Nanobody variants against a Eubacteriales thioesterase-like protein

The target was the fluoroacetyl-CoA-specific thioesterase-like domain-containing protein from Eubacteriales.

Target sequence: MELKKALEEGMSLTIQKKVTIDDAALHYGSGKIQDLFATPRLVALMIEASTQLIDGPLPEGYVSVGHHFEVDHFKPTLVGATVTIEVKISKVVDNRYTLDMNAYDEFGPIGSGQHTRSIVDYKILVKRAQDRERAGK

Starting nanobody, numbered sequentially along the chain: EVQLLESGGGEVQPGGSLRLSCAASGFTVSSSIMSWYRQAPGKQREWVSVIFSSGGPVYAESVKGRFTISRDNAKNTLYLQMSSLRAEDTAVYYCAKSKGFYGRGETYWGQGTLVTVKP

Computed backbone of the complex, before any changes:
Amino acid sequence: MELKKALEEGMSLTIQKKVTIDDAALHYGSGKIQDLFATPRLVALMIEASTQLIDGPLPEGYVSVGHHFEVDHFKPTLVGATVTIEVKISKVVDNRYTLDMNAYDEFGPIGSGQHTRSIVDYKILVKRAQDRERAGK
Amino acid sequence: EVQLLESGGGEVQPGGSLRLSCAASGFTVSSSIMSWYRQAPGKQREWVSVIFSSGGPVYAESVKGRFTISRDNAKNTLYLQMSSLRAEDTAVYYCAKSKGFYGRGETYWGQGTLVTVKP
């Protein structure tokens, strides 16, 4: 695998998203919380930022896949507010990338986490899933 | 040892300007998430601004357009340029470094520098 650009510790990326009703806790739990940014959507945005940072320089046919995810979501954010997320490569060991992640809204910090990803060949990844299906039959 | 030393506070007239500085040691400012907070008398400490490793600053709505967070990487120093100051900006201002996820969201704080906007 040849990278268009080396992925190194300290590389970072920041994204912003205005929270919509589709990001609300109404859709991701009991249905009783209607106007607050949902924790699963925070996780999704953190993963989106991580893949933008890591997958951008990858040659065609390669992707990153997640292995571990931890998050603290410690402040509520209303629908209509803007969330800003930074992800940063904090450790690289061979093919494993650790990302530190931090989220803010217009009132300060709202969450933090850590995520690990590895670079894989997409065709090999799909084949692994297919092999598992065949073995289970 | 992480240390944060704020300076530049003082008294100023409404509409005036001040630049706060935060000299940092024990870590690299350019690779850290750095913030300013403030605490007015009788109020909870509130977040003012953040600057990320990748540079994209974010501001509290109450200071947007009036305050600018920046850093000087060679001096390992964080700045807050304040302009169009108002009486409600009177507070002790704190430089802050996130401890990150490993520190369970906790923050290193400086001792603070007092900004007083005269009525």

All structures and outcomes here were predicted by computation, and none was tested experimentally.

Candidate 1. In the binder's CDR3, Ser98 was changed to Asp and Tyr102 to Arg. The serine had grazed target Asn102, while the tyrosine had rested against target Gln114 and hydrogen-bonded to it. The variant was predicted to be about as able to bind as the start, which remained the running best. Asp98 formed a hydrogen bond to target Tyr104, but Arg102 found no lasting partner, so a gain may have offset a loss.

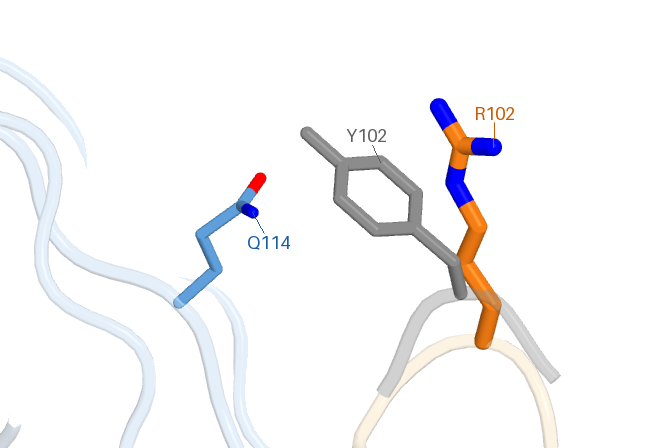
Binder Tyr102 to Arg beside target Gln114, with the old side chain gray, the new one orange and the target blue. The close-ups each come from a single predicted structure, whose polar contacts are dashed; the text counts only contacts that most of the models share.

Candidate 2. Binder Ile33 to Asn in CDR1 was paired with Ser53 to Ala in CDR2. Ile33 had lain against target Asn102 and Tyr104, and Ser53 had made a backbone hydrogen bond to target Glu86. With these substitutions, the modelled association deteriorated sharply. No reliable pose emerged. Alanine keeps the backbone groups, so losing the hydrophobic isoleucine seemed the likelier cause, though neither change was tried alone.

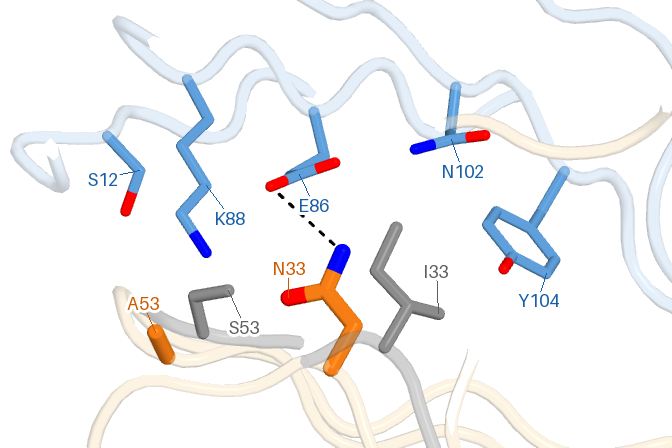
Binder Ile33 to Asn and Ser53 to Ala, with target Ser12, Glu86, Lys88, Asn102 and Tyr104.

Candidate 3. Binder Phe52, a CDR2 residue nestled against target Thr84, Glu86 and Tyr104, was changed to Tyr. Predicted affinity afterwards was greatly reduced. The binder could not be placed with confidence, which suggested that the site lacked room or a partner for the added hydroxyl.

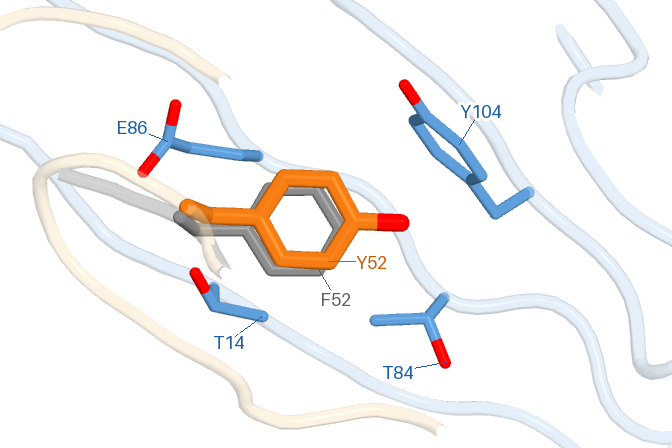
Binder Phe52 to Tyr, overlaid on the earlier pose, with target Thr14, Thr84, Glu86 and Tyr104.

Candidate 4. Binder Val50 to Trp in CDR2 came with Phe101 to Arg in CDR3. Val50 had touched target Tyr104, and Phe101 had covered target Glu70, Val71, Asp72, Ser112 and Gly113. When the pair was introduced into the running best, computed binding was severely weakened. The pose became uncertain. Crowding by tryptophan or loss of the broad phenyl contact could each have been responsible.

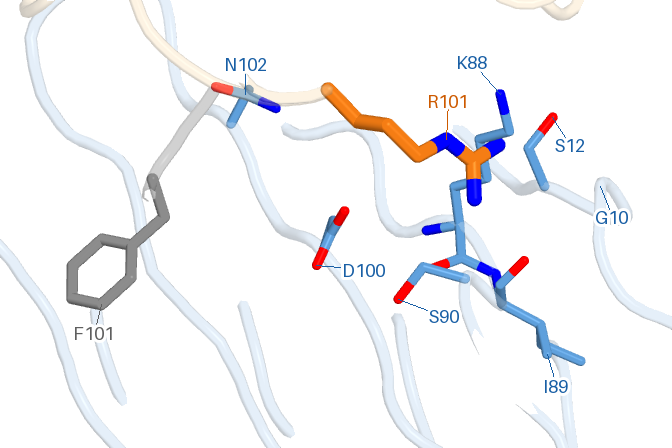
Binder Phe101 to Arg, overlaid on the earlier pose, with target residues including Lys88, Ser90, Asp100 and Asn102.

Candidate 5. Binder Ser98, at the margin of target Asn102, was changed to Thr. The substitution was annotated as strongly affinity-reducing in the prediction. No dependable complex was obtained. The serine's faint contact did not explain so large an effect, although branching next to the backbone might have disturbed CDR3.

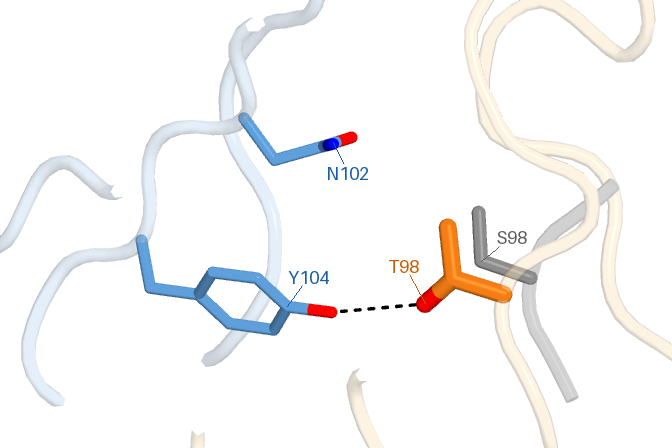
Binder Ser98 to Thr, with target Asn102 and Tyr104.

Candidate 6. Binder Ser35 in CDR1, which had only brushed target Tyr104, was changed to Ile. This variant was expected to be far less able to bind. It had no well-defined pose, perhaps because a bulky, nonpolar side chain did not fit where the small serine had been.

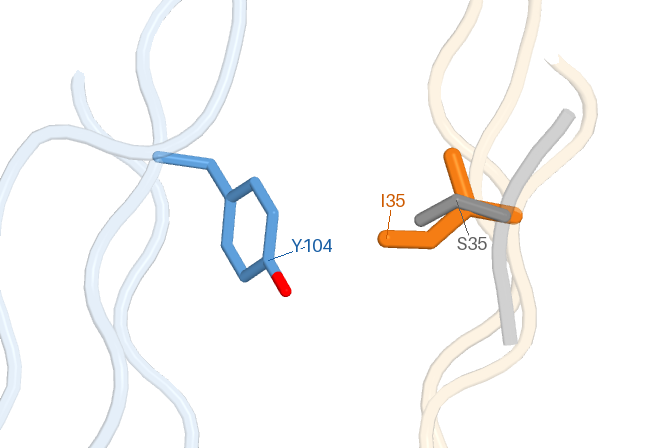
Binder Ser35 to Ile, with target Tyr104.

Candidate 7. Binder Ser54 in CDR2 was changed to Thr. It had touched target Ser12 and hydrogen-bonded to target Thr14 and Glu86, with a further backbone bond to that glutamate. With threonine, the predicted association deteriorated, though less drastically than in candidate 6. Placement on the target was uncertain. Since the hydroxyl was retained, the extra methyl group probably hindered this close hydrogen-bond network.

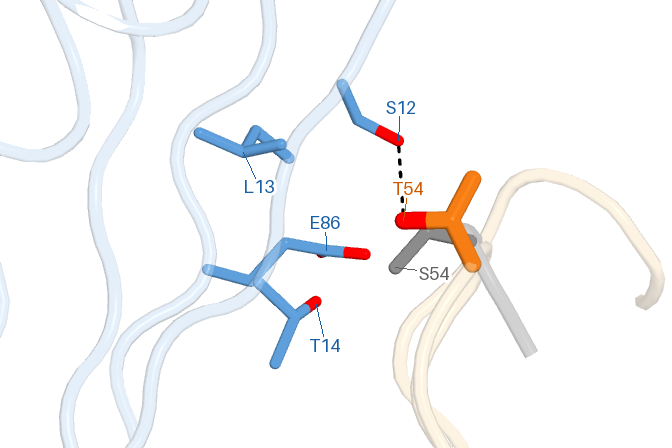
Binder Ser54 to Thr, with target Ser12, Leu13, Thr14 and Glu86.

Candidate 8. Binder Ser35 to Pro was combined with Phe52 to Leu. The serine had skimmed target Tyr104, which the phenylalanine had contacted along with target Thr84 and Glu86. Computed affinity after these substitutions was much reduced. No convincing pose remained. Proline may have distorted the backbone, and leucine may have been a poor replacement for a flat ring, but their effects could not be separated.

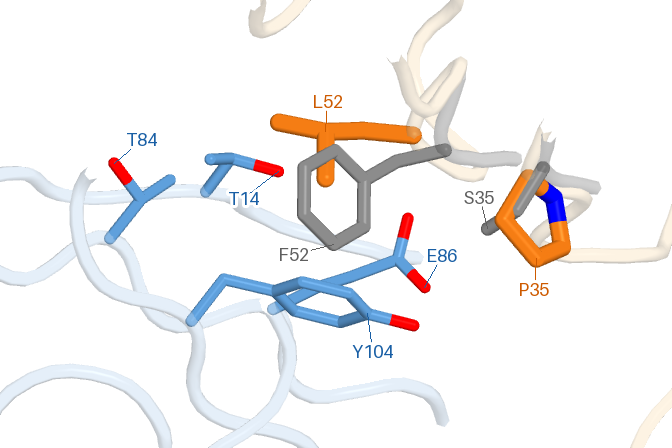
Binder Phe52 to Leu and Ser35 to Pro, overlaid on the earlier pose, with target Thr14, Thr84, Glu86 and Tyr104.

Candidate 9. Binder Phe52 was changed to Lys and Ser98 to Phe. The former had sat against target Thr84, Glu86 and Tyr104, and the latter had scarcely reached target Asn102. When both entered the running best, modelled binding was greatly weakened. The complex was poorly defined. Any attraction between lysine and target Glu86 apparently failed to make up for the lost ring, the added bulk at binder position 98, or both.

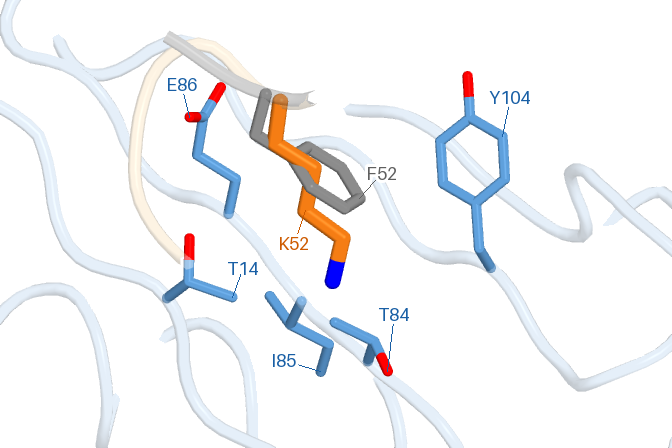
Binder Phe52 to Lys, overlaid on the earlier pose, with target Thr14, Thr84, Ile85, Glu86 and Tyr104.

Candidate 10. Binder Tyr59 to Ser in CDR2 accompanied Ser98 to Gln. The old residues had made glancing contact with target Glu106 and Asn102, respectively. The pair was predicted to be roughly affinity-neutral and was not carried forward. The binder adopted a different pose, with Gln98 against target Phe74 and Ser59 lacking a consistent partner. The result therefore said little about how glutamine would suit the original arrangement.

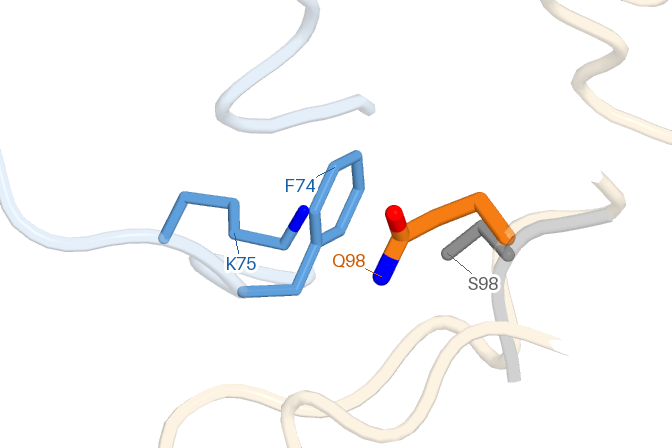
Binder Ser98 to Gln, with the old binder overlaid on the new pose, beside target Phe74 and Lys75.

Candidate 11. Binder Val58 to Trp in CDR2 was paired with Phe101 to Arg. Val58 had leaned on target Thr84, and Phe101 had spanned target Glu70 to Asp72, Ser112 and Gly113. The variant was predicted to be much less able to bind. No trustworthy pose was found. The parallel with candidate 4 cast suspicion on Arg101, but both candidates also carried a large tryptophan in place of a valine.

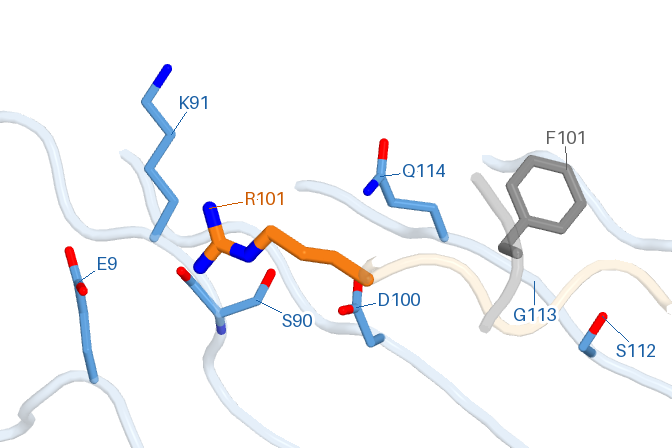
Binder Phe101 to Arg, overlaid on the earlier pose, with target residues including Asp100, Ser112, Gly113 and Gln114.

Candidate 12. Binder Pro57 to Thr in CDR2 came with Tyr102 to Arg. Pro57 had made no persistent target contact, while Tyr102 had touched and hydrogen-bonded to target Gln114. With these substitutions, the modelled association improved, and this became the running best. Arg102 formed a salt bridge with target Glu70, Thr57 stayed out of steady contact, and binder Ser54 lost its packing against target Ser12. Charge pairing plausibly helped, but the same arginine had formed no bridge in candidate 1, so its value seemed to depend on the accompanying substitution.

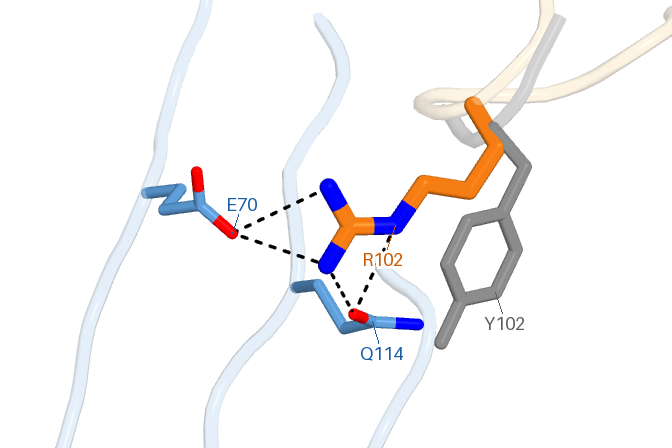
Binder Tyr102 to Arg, with target Glu70 and Gln114.

Candidate 13. Binder Phe52 to Tyr was tried in the new running best, where the ring still met target Thr84, Glu86 and Tyr104. Expected affinity afterwards was sharply reduced. As in candidate 3, the pose was unresolved, strengthening the inference that this site could not accommodate the hydroxyl.

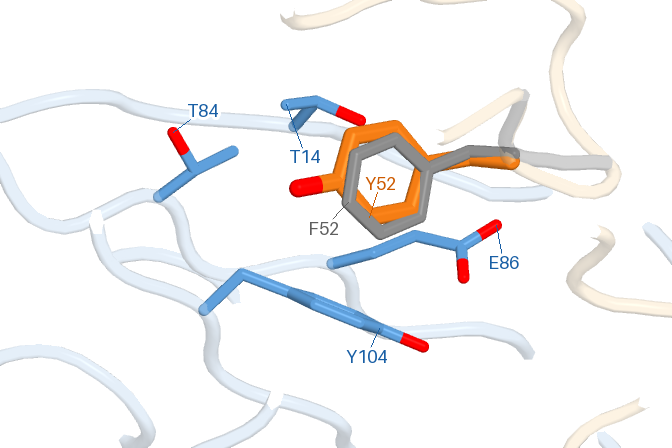
Binder Phe52 to Tyr, with target Thr14, Thr84, Glu86 and Tyr104.

Candidate 14. Binder Ser35 was changed to Tyr and Arg102 to Glu. Ser35 had lightly touched target Tyr104, and Arg102 had paired with target Glu70. When these were introduced into the running best, predicted binding was weakened by a wide margin. No reliable placement emerged. Glutamate would be expected to repel target Glu70, and tyrosine may have overfilled the serine's space; either could have sufficed.

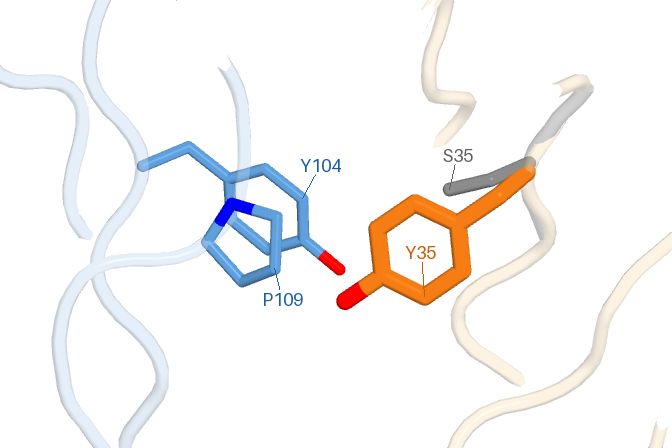
Binder Ser35 to Tyr, overlaid on the earlier pose, with target Tyr104 and Pro109.

Candidate 15. Binder Arg104 in CDR3, which had formed a salt bridge with target Asp72, was changed to Lys. The substitution was annotated as affinity-enhancing in the prediction and joined the running best. Lys104 kept the positive charge but only grazed the aspartate, so the contacts did not explain the gain.

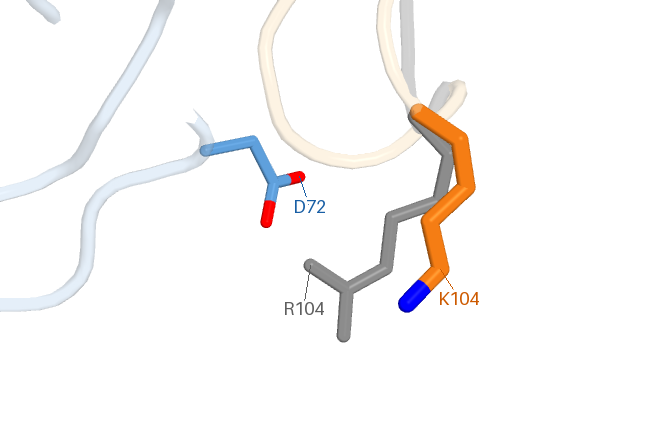
Binder Arg104 to Lys, with target Asp72.

Candidate 16. Binder Phe101 was changed to Tyr. Its ring had lain across two target segments, Glu70 to Asp72 and Ser112 to Gln114. The variant was computed to be far less able to bind. Tyr101 hydrogen-bonded to target Glu70 but no longer covered target Val71 or Asp72, and binder Arg102 lost a hydrogen bond it had by then made to target Gln114. Accommodating the hydroxyl probably shifted the ring, costing more than the new bond returned.

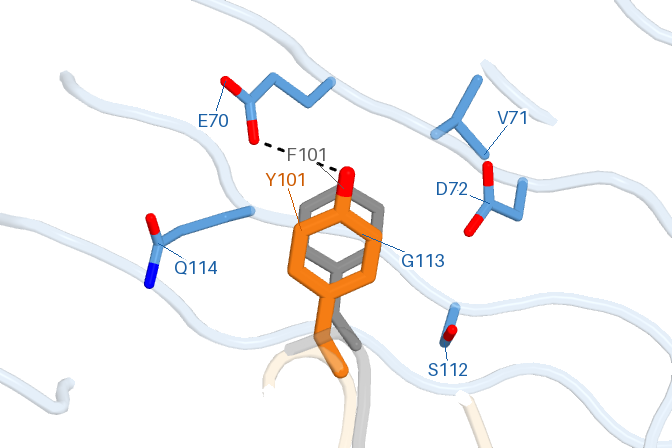
Binder Phe101 to Tyr, with target Glu70, Val71, Asp72, Ser112, Gly113 and Gln114.

Candidate 17. Binder Ser98 to Asp was combined with Thr107 to Ala, both in CDR3. Ser98 had brushed target Asn102 and Tyr104, and Thr107 had lacked a regular target partner. With the pair, the predicted association improved, giving a new running best. Asp98 hydrogen-bonded to target Tyr104, while Ala107 made no lasting contact. Binder Phe52 gained packing against target Thr14, and binder Lys104 against target Asp72 and Phe74. In exchange, binder Ser54 lost its bond to target Thr14, and binder Phe101 withdrew from target Val71 and Asp72. A carboxylate suits a tyrosine hydroxyl, and the same bond had appeared in candidate 1, but Asp98 was never tested alone.

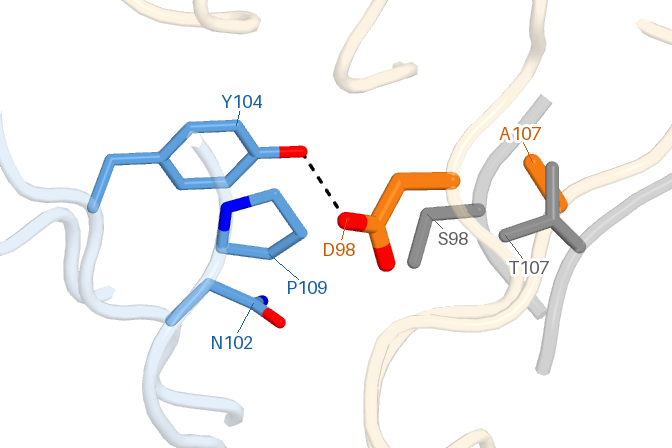
Binder Ser98 to Asp and Thr107 to Ala, with target Asn102, Tyr104 and Pro109.

Candidate 18. Binder Ile33 to Arg came with Gly105 to Met in CDR3. Ile33 had pressed against target Asn102 and Tyr104, and Gly105 had just reached target Phe74 and Pro109. Modelled affinity afterwards was greatly reduced. Arg33 touched and hydrogen-bonded to both of the isoleucine's partners and formed a salt bridge with target Glu86, while Met105 had no stable contact. However, binder Ser53 and Ser54 lost their backbone bonds to that glutamate. Binder Trp47 traded target Glu106 for Pro109, and binder Glu61 gained a backbone bond to target Glu106 that brought like charges close. Arginine may have competed with CDR2 for target Glu86, though replacing the flexible glycine could also have hurt.

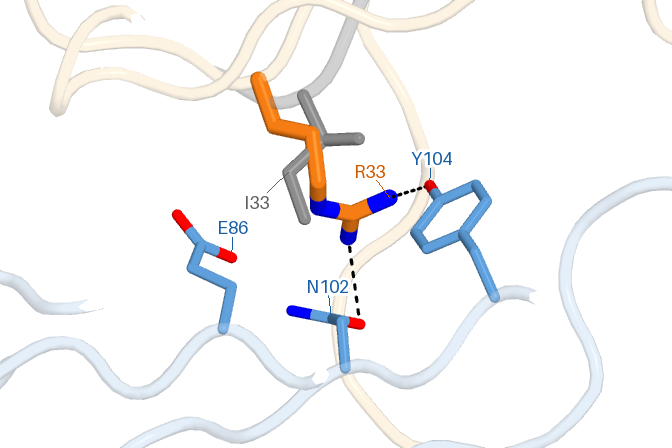
Binder Ile33 to Arg, with target Glu86, Asn102 and Tyr104.

The best design overall was candidate 17, carrying Pro57 to Thr, Ser98 to Asp, Tyr102 to Arg, Arg104 to Lys and Thr107 to Ala. Its interface was modelled with confidence, and its predicted binding was far better than that of the start.

Final sequence: EVQLLESGGGEVQPGGSLRLSCAASGFTVSSSIMSWYRQAPGKQREWVSVIFSSGGTVYAESVKGRFTISRDNAKNTLYLQMSSLRAEDTAVYYCAKDKGFRGKGEAYWGQGTLVTVKP

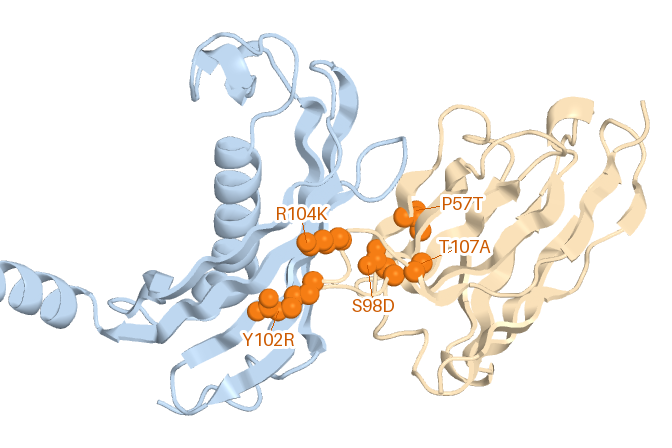
The whole final complex, with the target pale blue, the binder pale orange and side chains that differ from the start as orange spheres.

The predictions favored a binder that surrounded target Tyr104 with hydrophobic side chains, namely Ile33, Val50, Phe52 and framework Trp47, and offered it a hydrogen-bond partner in Asp98. Binder Trp47 also covered the target loop from Glu106 to Gly108, and binder Val58 met target Thr84. Small serines at binder positions 53 and 54 held target Glu86 through backbone and side-chain bonds, while binder Ser31 made a backbone bond to target Lys88. In CDR3, the favored arrangement put Phe101 against target Glu70, Gly113 and Gln114, with positive Arg102 and Lys104 facing the target's acidic Glu70 and Asp72.

The predictions most clearly disfavored tyrosine at binder positions 52 and 101, threonine at 54 and 98, and isoleucine at 35. On the less certain evidence of paired substitutions, they also disfavored polar or charged residues at 33, tryptophan at 50 or 58, loss of the ring at 52 or 101, and a negative charge at 102. New polar bonds brought no assured gain when they came at the expense of existing packing or backbone bonds.